Interviewer: A tryptophan stands out at this site, on a helix near a glycine-rich loop. What protein is it in?

Designer: An FeS cluster biogenesis domain-containing protein from Bacillales. Every structure and binding effect here is inferred by computation, not observed.

Interviewer: The target sequence is: MYFEMTKAAANFYKEELGVQKGEAVRFFVRGGEGFFFGVRKDECEPTDYQLKYNEVTFFIKPDDAWLYDGKKLVYQADNDKVGLLKA

The starting binder, a nanobody numbered sequentially along its chain, is: QVQLVESGGGLVQAGDSLRVSCAGSGFTSPIIAMGWFRQAPGKEREFVASIFMNGRTDYADSVRGRFTISRDNAESMMYLQMNSLKPEDTAVYYCAALDEDRVLKGYGGKFAYWGQGTQVTVSS

Computed backbone of the complex, before any changes:
């Protein structure tokens, strides 16, 4: 599993979600009709794929890895959003 | 260009089964998800079912247990098997798809491609 993100992207999510000390951020795949790329605060497990930026743990569960493998998250100033790009 | 073409709609009796199909073409990146939506006269379009490239499926509560979404090994054909049909299932059924390129444009990936629809009518 290869996945990365820029520090700017990590900071974007830390601020957007109001991440507190000890909380972790999950990237997941939503179901149904909604927004398929999902981001939320959630509980990390030892078997999850983890990254740490600015004392925040970001993680992807194995069941979601198929979307994120070989990708990177990059903050895109032009539209004030984070984009998922090929790494 | 991506095209989705539905087929298999028709008029059936309550309690009957019907299978609708979606043929996709023109994809230049992997298909992340495909799904079925429906719209009855005077109502908003609603989600019916979806299937992801890893095989995960999701269903609206109103069809769970009666409808089954599937796709063949080619991944460009998708099916909806509709059992125990009710008059309330009467609608135009739309195929929808999302590919990797649309996800990589960074907006979380709503269904980006839509078919023309196929009419399903269930009479009592």
């Amino acid at each position: 599993m290869y996945f990365e993100m820029t520090k700017a992207a990590a900071n974007f999510y830390k601020e957007e979600l109001g991440v507190q000390k000890g909380e972790a951020v999950r990237f997941f795949v939503r179901g149904g009709e909604g927004f398929f790329f999902g981001v939320r605060k959630d509980e990390c497990e030892p078997t999850d794929y983890q990254l740490k930026y600015n004392e925040v743990t970001f993680f992807i569960k194995p069941d979601d890895a198929w979307l994120y493998d070989g990708k990177k998250l990059v903050y895109q100033a032009d539209n004030d959003k984070v984009g998922l790009l090929k790494a | 260009q991506v095209q989705l073409v539905e087929s298999g709609g028709g008029l059936v009796q309550a309690g009957d089964s019907l299978r609708v199909s979606c043929a996709g073409s023109g994809f230049t990146s992997p298909i992340i998800a495909m799904g079925w939506f429906r719209q009855a006269p005077g109502k908003e379009r609603e989600f019916v079912a979806s299937i992801f490239m890893n095989g995960r499926t999701d269903y609206a509560d109103s069809v769970r247990g009666r409808f089954t979404i599937s796709r063949d090994n080619a991944e460009s054909m998708m099916y909806l098997q509709m059992n125990s049909l009710k008059p309330e299932d009467t609608a135009v059924y739309y195929c929808a798809a999302l590919d990797e390129d649309r996800v990589l444009k960074g907006y979380g990936g709503k269904f980006a491609y839509w078919g023309q629809g196929t009419q399903v009518t269930v009479s009592s």

In CDR2, the binder's Phe52 rests against the target's Val29, Gly31, Phe36 and that tryptophan, Trp66. Would you keep Phe52Leu or drop it?

Designer: Keep it; predicted binding improves, making this the incumbent, our best design so far. Leu52 contacts Gly31, Phe35 and Trp66, while the binder's Ser50 and Asn54 gain hydrogen bonds to the target backbone. The binder's Gly109 switches its backbone bond from Phe36 to Phe35. A smaller hydrophobic side chain probably lets the loop settle better.

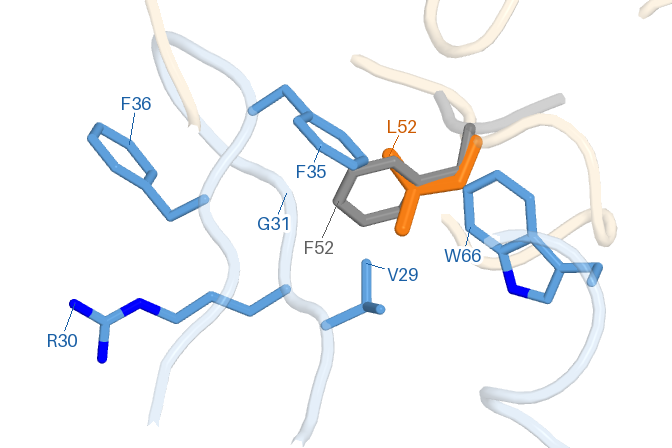
Phe52Leu near the target's Gly31, Phe35 and Trp66, with the old side chain gray, the new one orange and target residues blue. Each close-up shows one of several predicted models, with close polar atoms joined by dashes; a bond that most other predictions lack is treated as absent in the text.

Interviewer: Arg56 in CDR2 hydrogen-bonds to the backbone of the target's Val29. If we make Arg56Ile, do we lose affinity?

Designer: Yes, predicted affinity falls sharply. Ile56 makes no lasting contact, plausibly because its short hydrocarbon side chain cannot donate that bond.

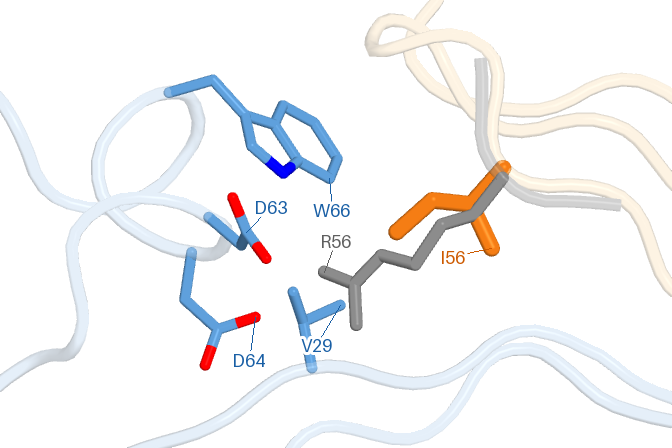
Arg56Ile with the target's Val29, Asp63, Asp64 and Trp66.

Interviewer: Leu52 touches the target's Gly31, Phe35 and Trp66, and Gly109 in CDR3 bonds to Phe35. True or false: Leu52Val with Gly109Phe would cost some binding.

Designer: True, the model loses binding. Phe109 keeps the backbone bond and adds contact with Phe36, but Val52 no longer reaches Gly31. The binder also loses Ser50's bond to Gly32 and Leu104's contact with Leu84, despite new polar links to Asp63. Valine may be too short, though either replacement could be responsible.

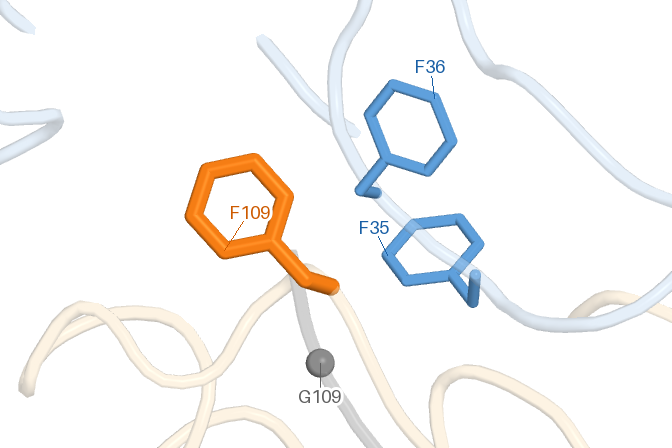
Gly109Phe with the target's Phe35 and Phe36.

Interviewer: Tyr107 in CDR3 only grazes the target's Val82. Choose one label for Tyr107Met: beneficial, detrimental or neutral.

Designer: Neutral, as predicted, so the incumbent stays. Met107 has no persistent partner, and the tyrosine probably contributes little.

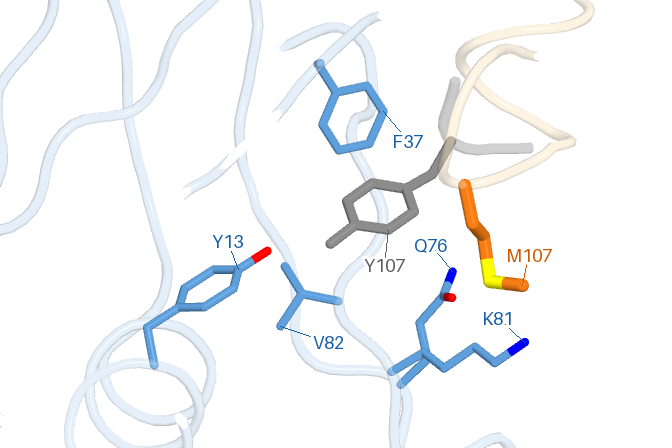
Tyr107Met with the target's Tyr13, Phe37 and Val82.

Interviewer: Take Arg56 again, with its bond to the target's Val29. Rate Arg56Leu as positive, negative or null for affinity.

Designer: Negative, most likely, though the computed loss is smaller than with isoleucine. Leu56 merely brushes Val29, and the binder's Leu104 loses Leu84. Both results suggest that hydrophobic bulk cannot substitute for arginine's polar reach.

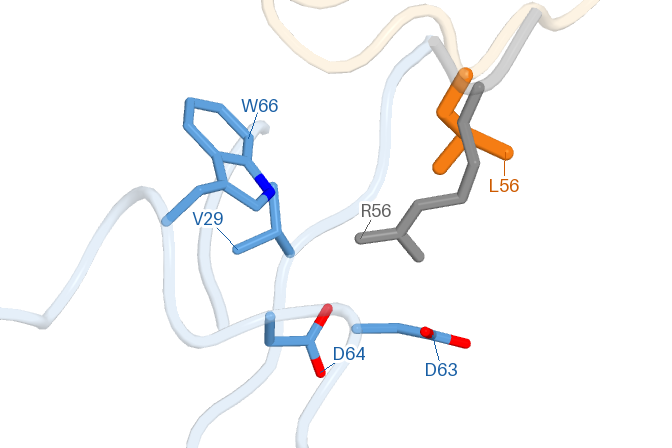
Arg56Leu with the target's Val29, Asp63, Asp64 and Trp66.

Interviewer: Leu52 and CDR3's Leu98 both lie against the target's Phe35. Categorise Leu52Phe with Leu98Asp: affinity-enhancing, affinity-reducing or affinity-neutral.

Designer: Strongly affinity-reducing in the prediction, with no reliable binding arrangement. Restoring Phe52 alone would return us to the starting design, which does form an interface. That points to an added penalty from Asp98, perhaps for burying a charge against an aromatic ring.

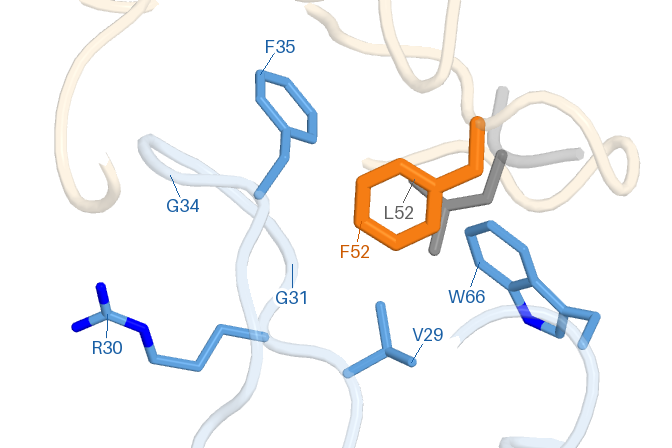
Leu52Phe with the target's Gly31, Phe35 and Trp66.

Interviewer: Leu52 still sits among the target's Gly31, Phe35 and Trp66. Would you keep Leu52Lys?

Designer: Drop it; predicted binding suffers badly, and the binder cannot be placed with confidence. This largely nonpolar spot probably offers lysine's charge no compensation for leaving water.

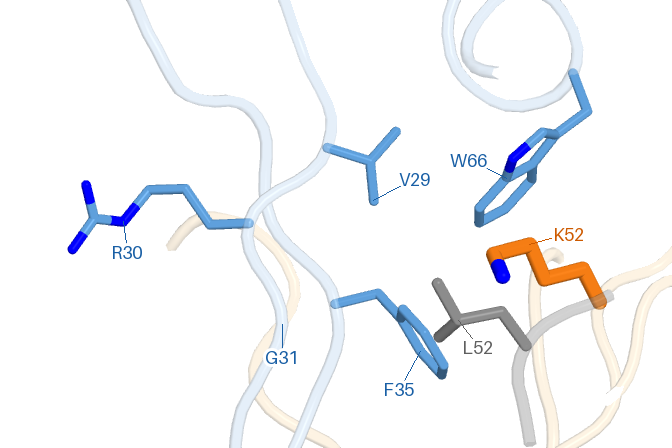
Leu52Lys with the target's Gly31, Phe35 and Trp66.

Interviewer: Ala33 in CDR1 contacts the target's Phe35, and Met53 in CDR2 contacts Trp66. Do we lose affinity with Ala33Gln and Met53Gly?

Designer: No, we are predicted to gain it, and both enter the incumbent. Gln33 hydrogen-bonds to the backbone of Gly32, Gly34 and Phe35, and nestles against the latter two. Gly53 hardly reaches Trp66, and the binder's Phe37 loses the target's Glu33. An amide suits the exposed backbone of a glycine-rich loop, but the two replacements' contributions cannot be separated.

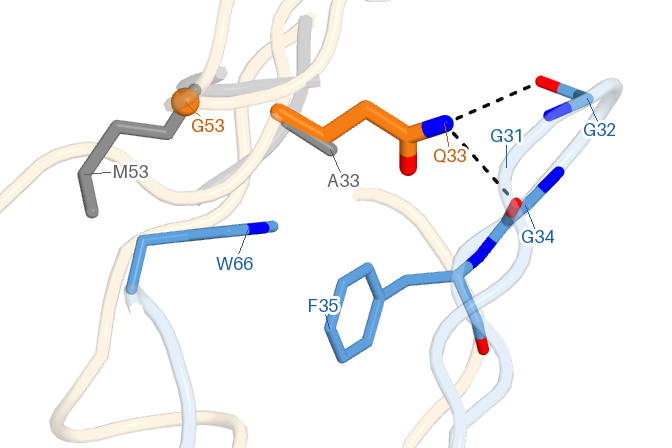
Ala33Gln and Met53Gly with the target's Gly32, Gly34, Phe35 and Trp66.

Interviewer: Asp58 in CDR2 lies against the target's Gly32 and hydrogen-bonds to its backbone. True or false: Asp58Tyr would cost binding.

Designer: True, modelled binding weakens. The binder sits differently, with Tyr58 against Ala65, Trp66 and Asp69, and hydrogen-bonded to Asp69. The ring may be too large for aspartate's place beside the loop.

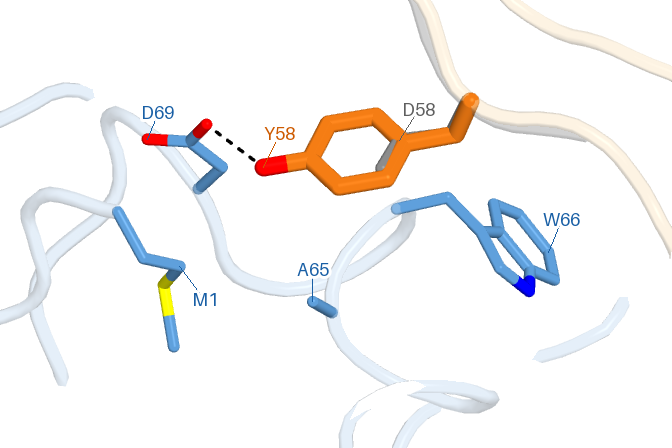
Asp58Tyr with the target's Ala65, Trp66 and Asp69, the old binder laid onto the new pose.

Interviewer: Ile32 in CDR1 touches the target's Phe35 and Trp66. Arg56 bonds to Val29 and now also forms a salt bridge with Asp64. Which label fits Ile32Arg with Arg56Gly?

Designer: Detrimental, heavily so in the prediction, which finds no dependable complex. The pair puts a charge beside two aromatic rings and removes arginine's polar links at 56. Either could account for the loss.

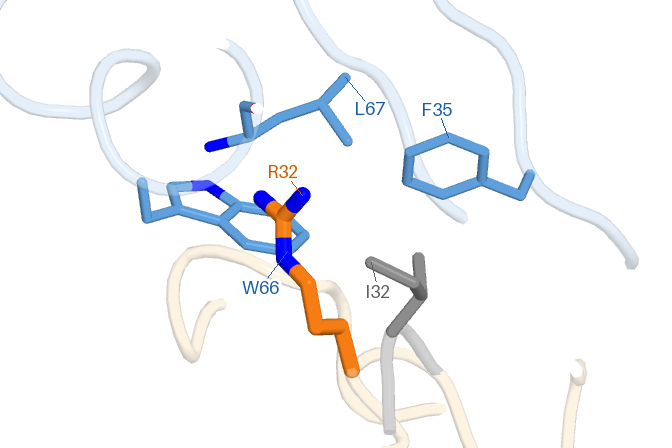
Ile32Arg with the target's Phe35, Trp66 and Leu67, laid onto the earlier design's pose.

Interviewer: Ile32 has those same aromatic neighbours, while Gly108 in CDR3 skims the target's Phe35 and Phe37. How do you rate Ile32Phe with Gly108Leu?

Designer: Very negative for predicted affinity, again without a trustworthy placement. Both replacements add bulk near Phe35, so crowding is plausible, though neither is tested alone.

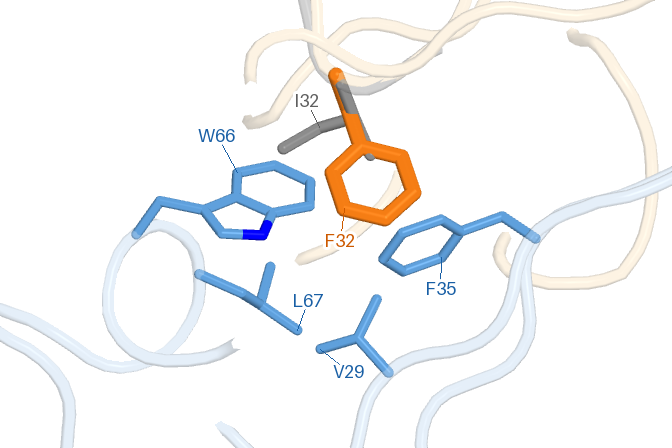
Ile32Phe with the target's Val29, Phe35, Trp66 and Leu67, laid onto the earlier design's pose.

Interviewer: Besides Gly108's light contacts, CDR3 has Phe111 against the target's Glu33. Categorise Gly108Asp with Phe111Ser.

Designer: Severely affinity-reducing, as computed, with no convincing bound structure. Asp108 brings charge near two phenylalanines, and Ser111 gives up a broad contact surface. Position 108 may need glycine's small size or flexibility, but both designs altering it carry another replacement.

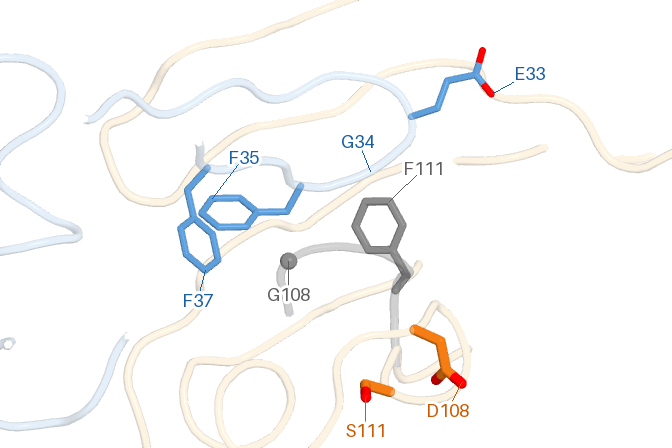
Gly108Asp and Phe111Ser with the target's Glu33, Phe35 and Phe37, laid onto the earlier design's pose.

Interviewer: Asp101 in CDR3 forms a salt bridge with the target's Lys86. Keep Asp101Gln or drop it?

Designer: Either way; predicted binding hardly shifts, so the incumbent retains aspartate. Gln101 finds no stable partner, and the binder's Leu104 also loses Lys86. The bridge may be worth little because water competes for both charges.

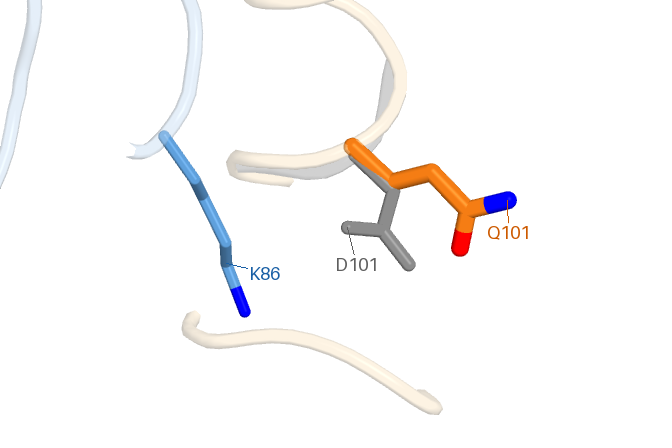
Asp101Gln with the target's Lys86.

Interviewer: Leu104 in CDR3 lies against the target's Lys71, Leu84 and Lys86. If we make Leu104Arg, do we lose affinity?

Designer: Yes, the expected fall is large. Arg104 holds no lasting contact. The binder's Gln33 loses its bond to Gly34 and Glu100 its packing against Lys71, although framework Phe37 regains Glu33. Leucine suits the lysines' hydrocarbon stems, whereas arginine is probably repelled by their positive tips.

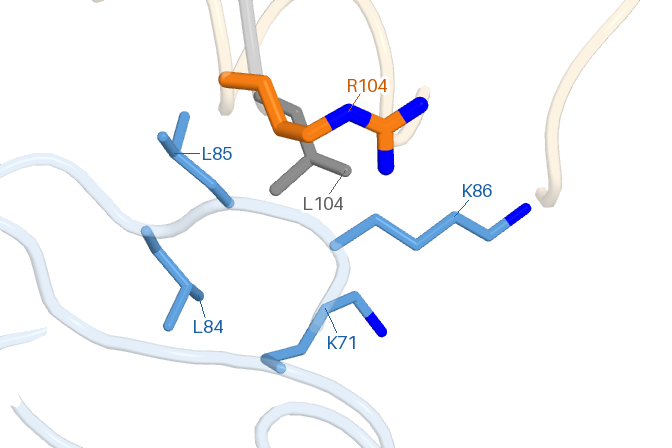
Leu104Arg with the target's Lys71, Leu84, Leu85 and Lys86.

Interviewer: Gly53 just brushes the target's Trp66, and Leu104 has those three partners. True or false: Gly53Ala with Leu104Trp would cost binding.

Designer: True, predicted binding declines. Ala53 gains packing against Trp66, but Trp104 trades leucine's partners for Leu85. An oversized ring at 104 seems the likelier cause, although the pairing leaves that uncertain.

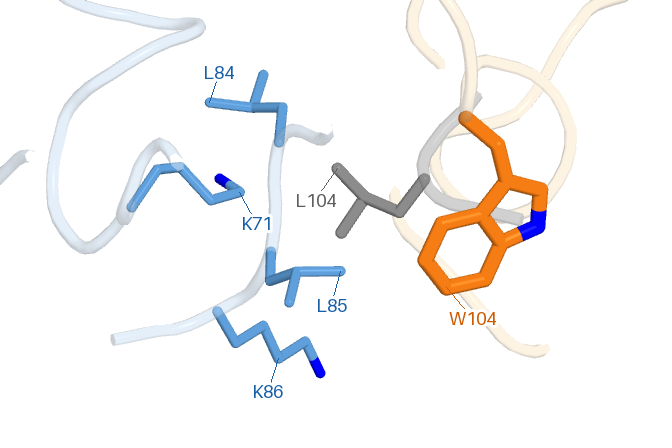
Leu104Trp with the target's Lys71, Leu84, Leu85 and Lys86.

Interviewer: Leu52 contacts the target's Gly31, Phe35 and Trp66. What label goes on Leu52Phe alone, in this incumbent?

Designer: Detrimental, by a wide predicted margin, with no credible docking. The starting design accommodates Phe52, so the context matters: Gln33 and Gly53 are now present. Perhaps glutamine and the ring compete for room at the target loop.

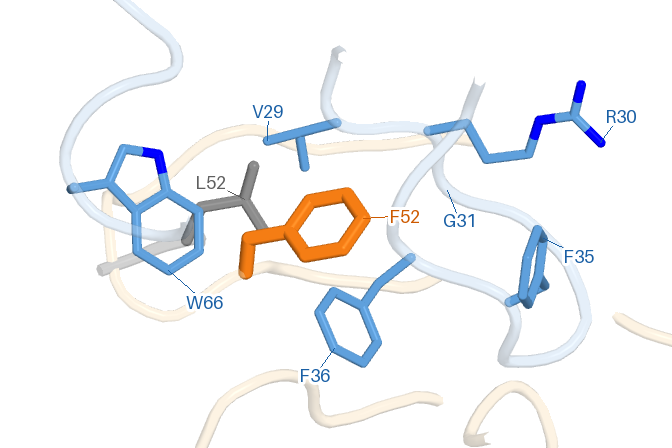
Leu52Phe with the target's Gly31, Phe35, Phe36 and Trp66.

Interviewer: Gly109 makes a backbone-to-backbone hydrogen bond with the target's Phe35. Rate Gly109Asp for affinity.

Designer: Null, most likely, and the incumbent stands. In the model, Asp109 only grazes Gly34 and Phe35, while the binder's Gln33 loses its packing on Gly34 and its bond to Phe35. The contacts don't explain why those losses cost so little.

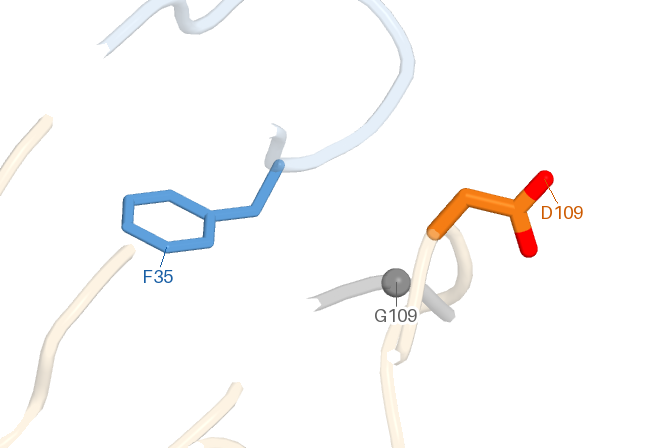
Gly109Asp with the target's Phe35.

Interviewer: Gly53 makes only glancing contact with the target's Trp66. Categorise Gly53Leu.

Designer: Affinity-enhancing in the prediction, and it becomes the incumbent. Leu53 settles against Trp66, probably covering nonpolar ring surface that glycine leaves exposed.

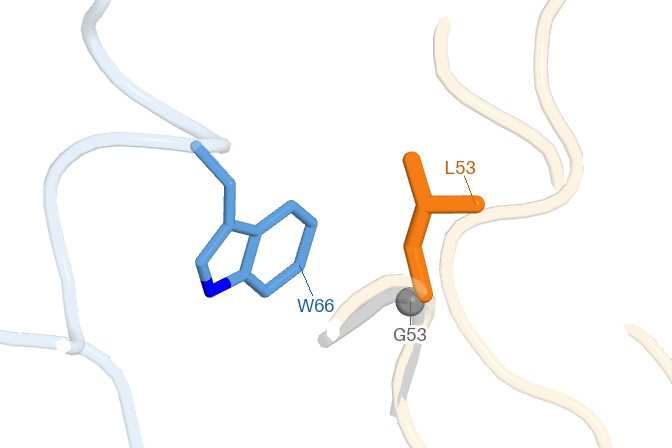
Gly53Leu with the target's Trp66.

Interviewer: Which design is best overall?

Designer: That one, carrying Ala33Gln, Phe52Leu and Met53Leu relative to the start. It is predicted to bind far better than the starting design, with a confidently modelled interface.

Its sequence is: QVQLVESGGGLVQAGDSLRVSCAGSGFTSPIIQMGWFRQAPGKEREFVASILLNGRTDYADSVRGRFTISRDNAESMMYLQMNSLKPEDTAVYYCAALDEDRVLKGYGGKFAYWGQGTQVTVSS

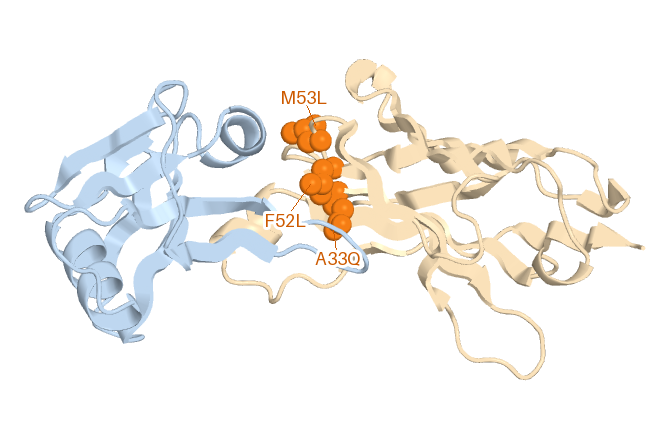
The whole final complex, with the target pale blue, the binder pale orange and side chains that differ from the start as orange spheres.

Interviewer: What does this target want from a binder?

Designer: The predictions favor aliphatic side chains around the target's Phe35 and Trp66: leucine at binder positions 52 and 53, supported by Ile32 and Leu98. They favor hydrogen bonds to the target's loop backbone, supplied by Gln33, Ser50 and Asp58, and a long positive side chain at 56 to reach Val29 and Asp64. Leucine at 104 suits the patch formed by Lys71, Leu84 and Lys86, with the binder's Glu100 pairing with Lys71.

Binder positions 101, 107 and 109 each tolerate a replacement without predicted gain. The models argue against lysine or phenylalanine at 52, aliphatic residues at 56, tyrosine at 58 and arginine at 104. On weaker evidence from paired replacements, they also discourage charge at 32 or 98, extra bulk at 32, 104 or 108, and losing the ring at 111.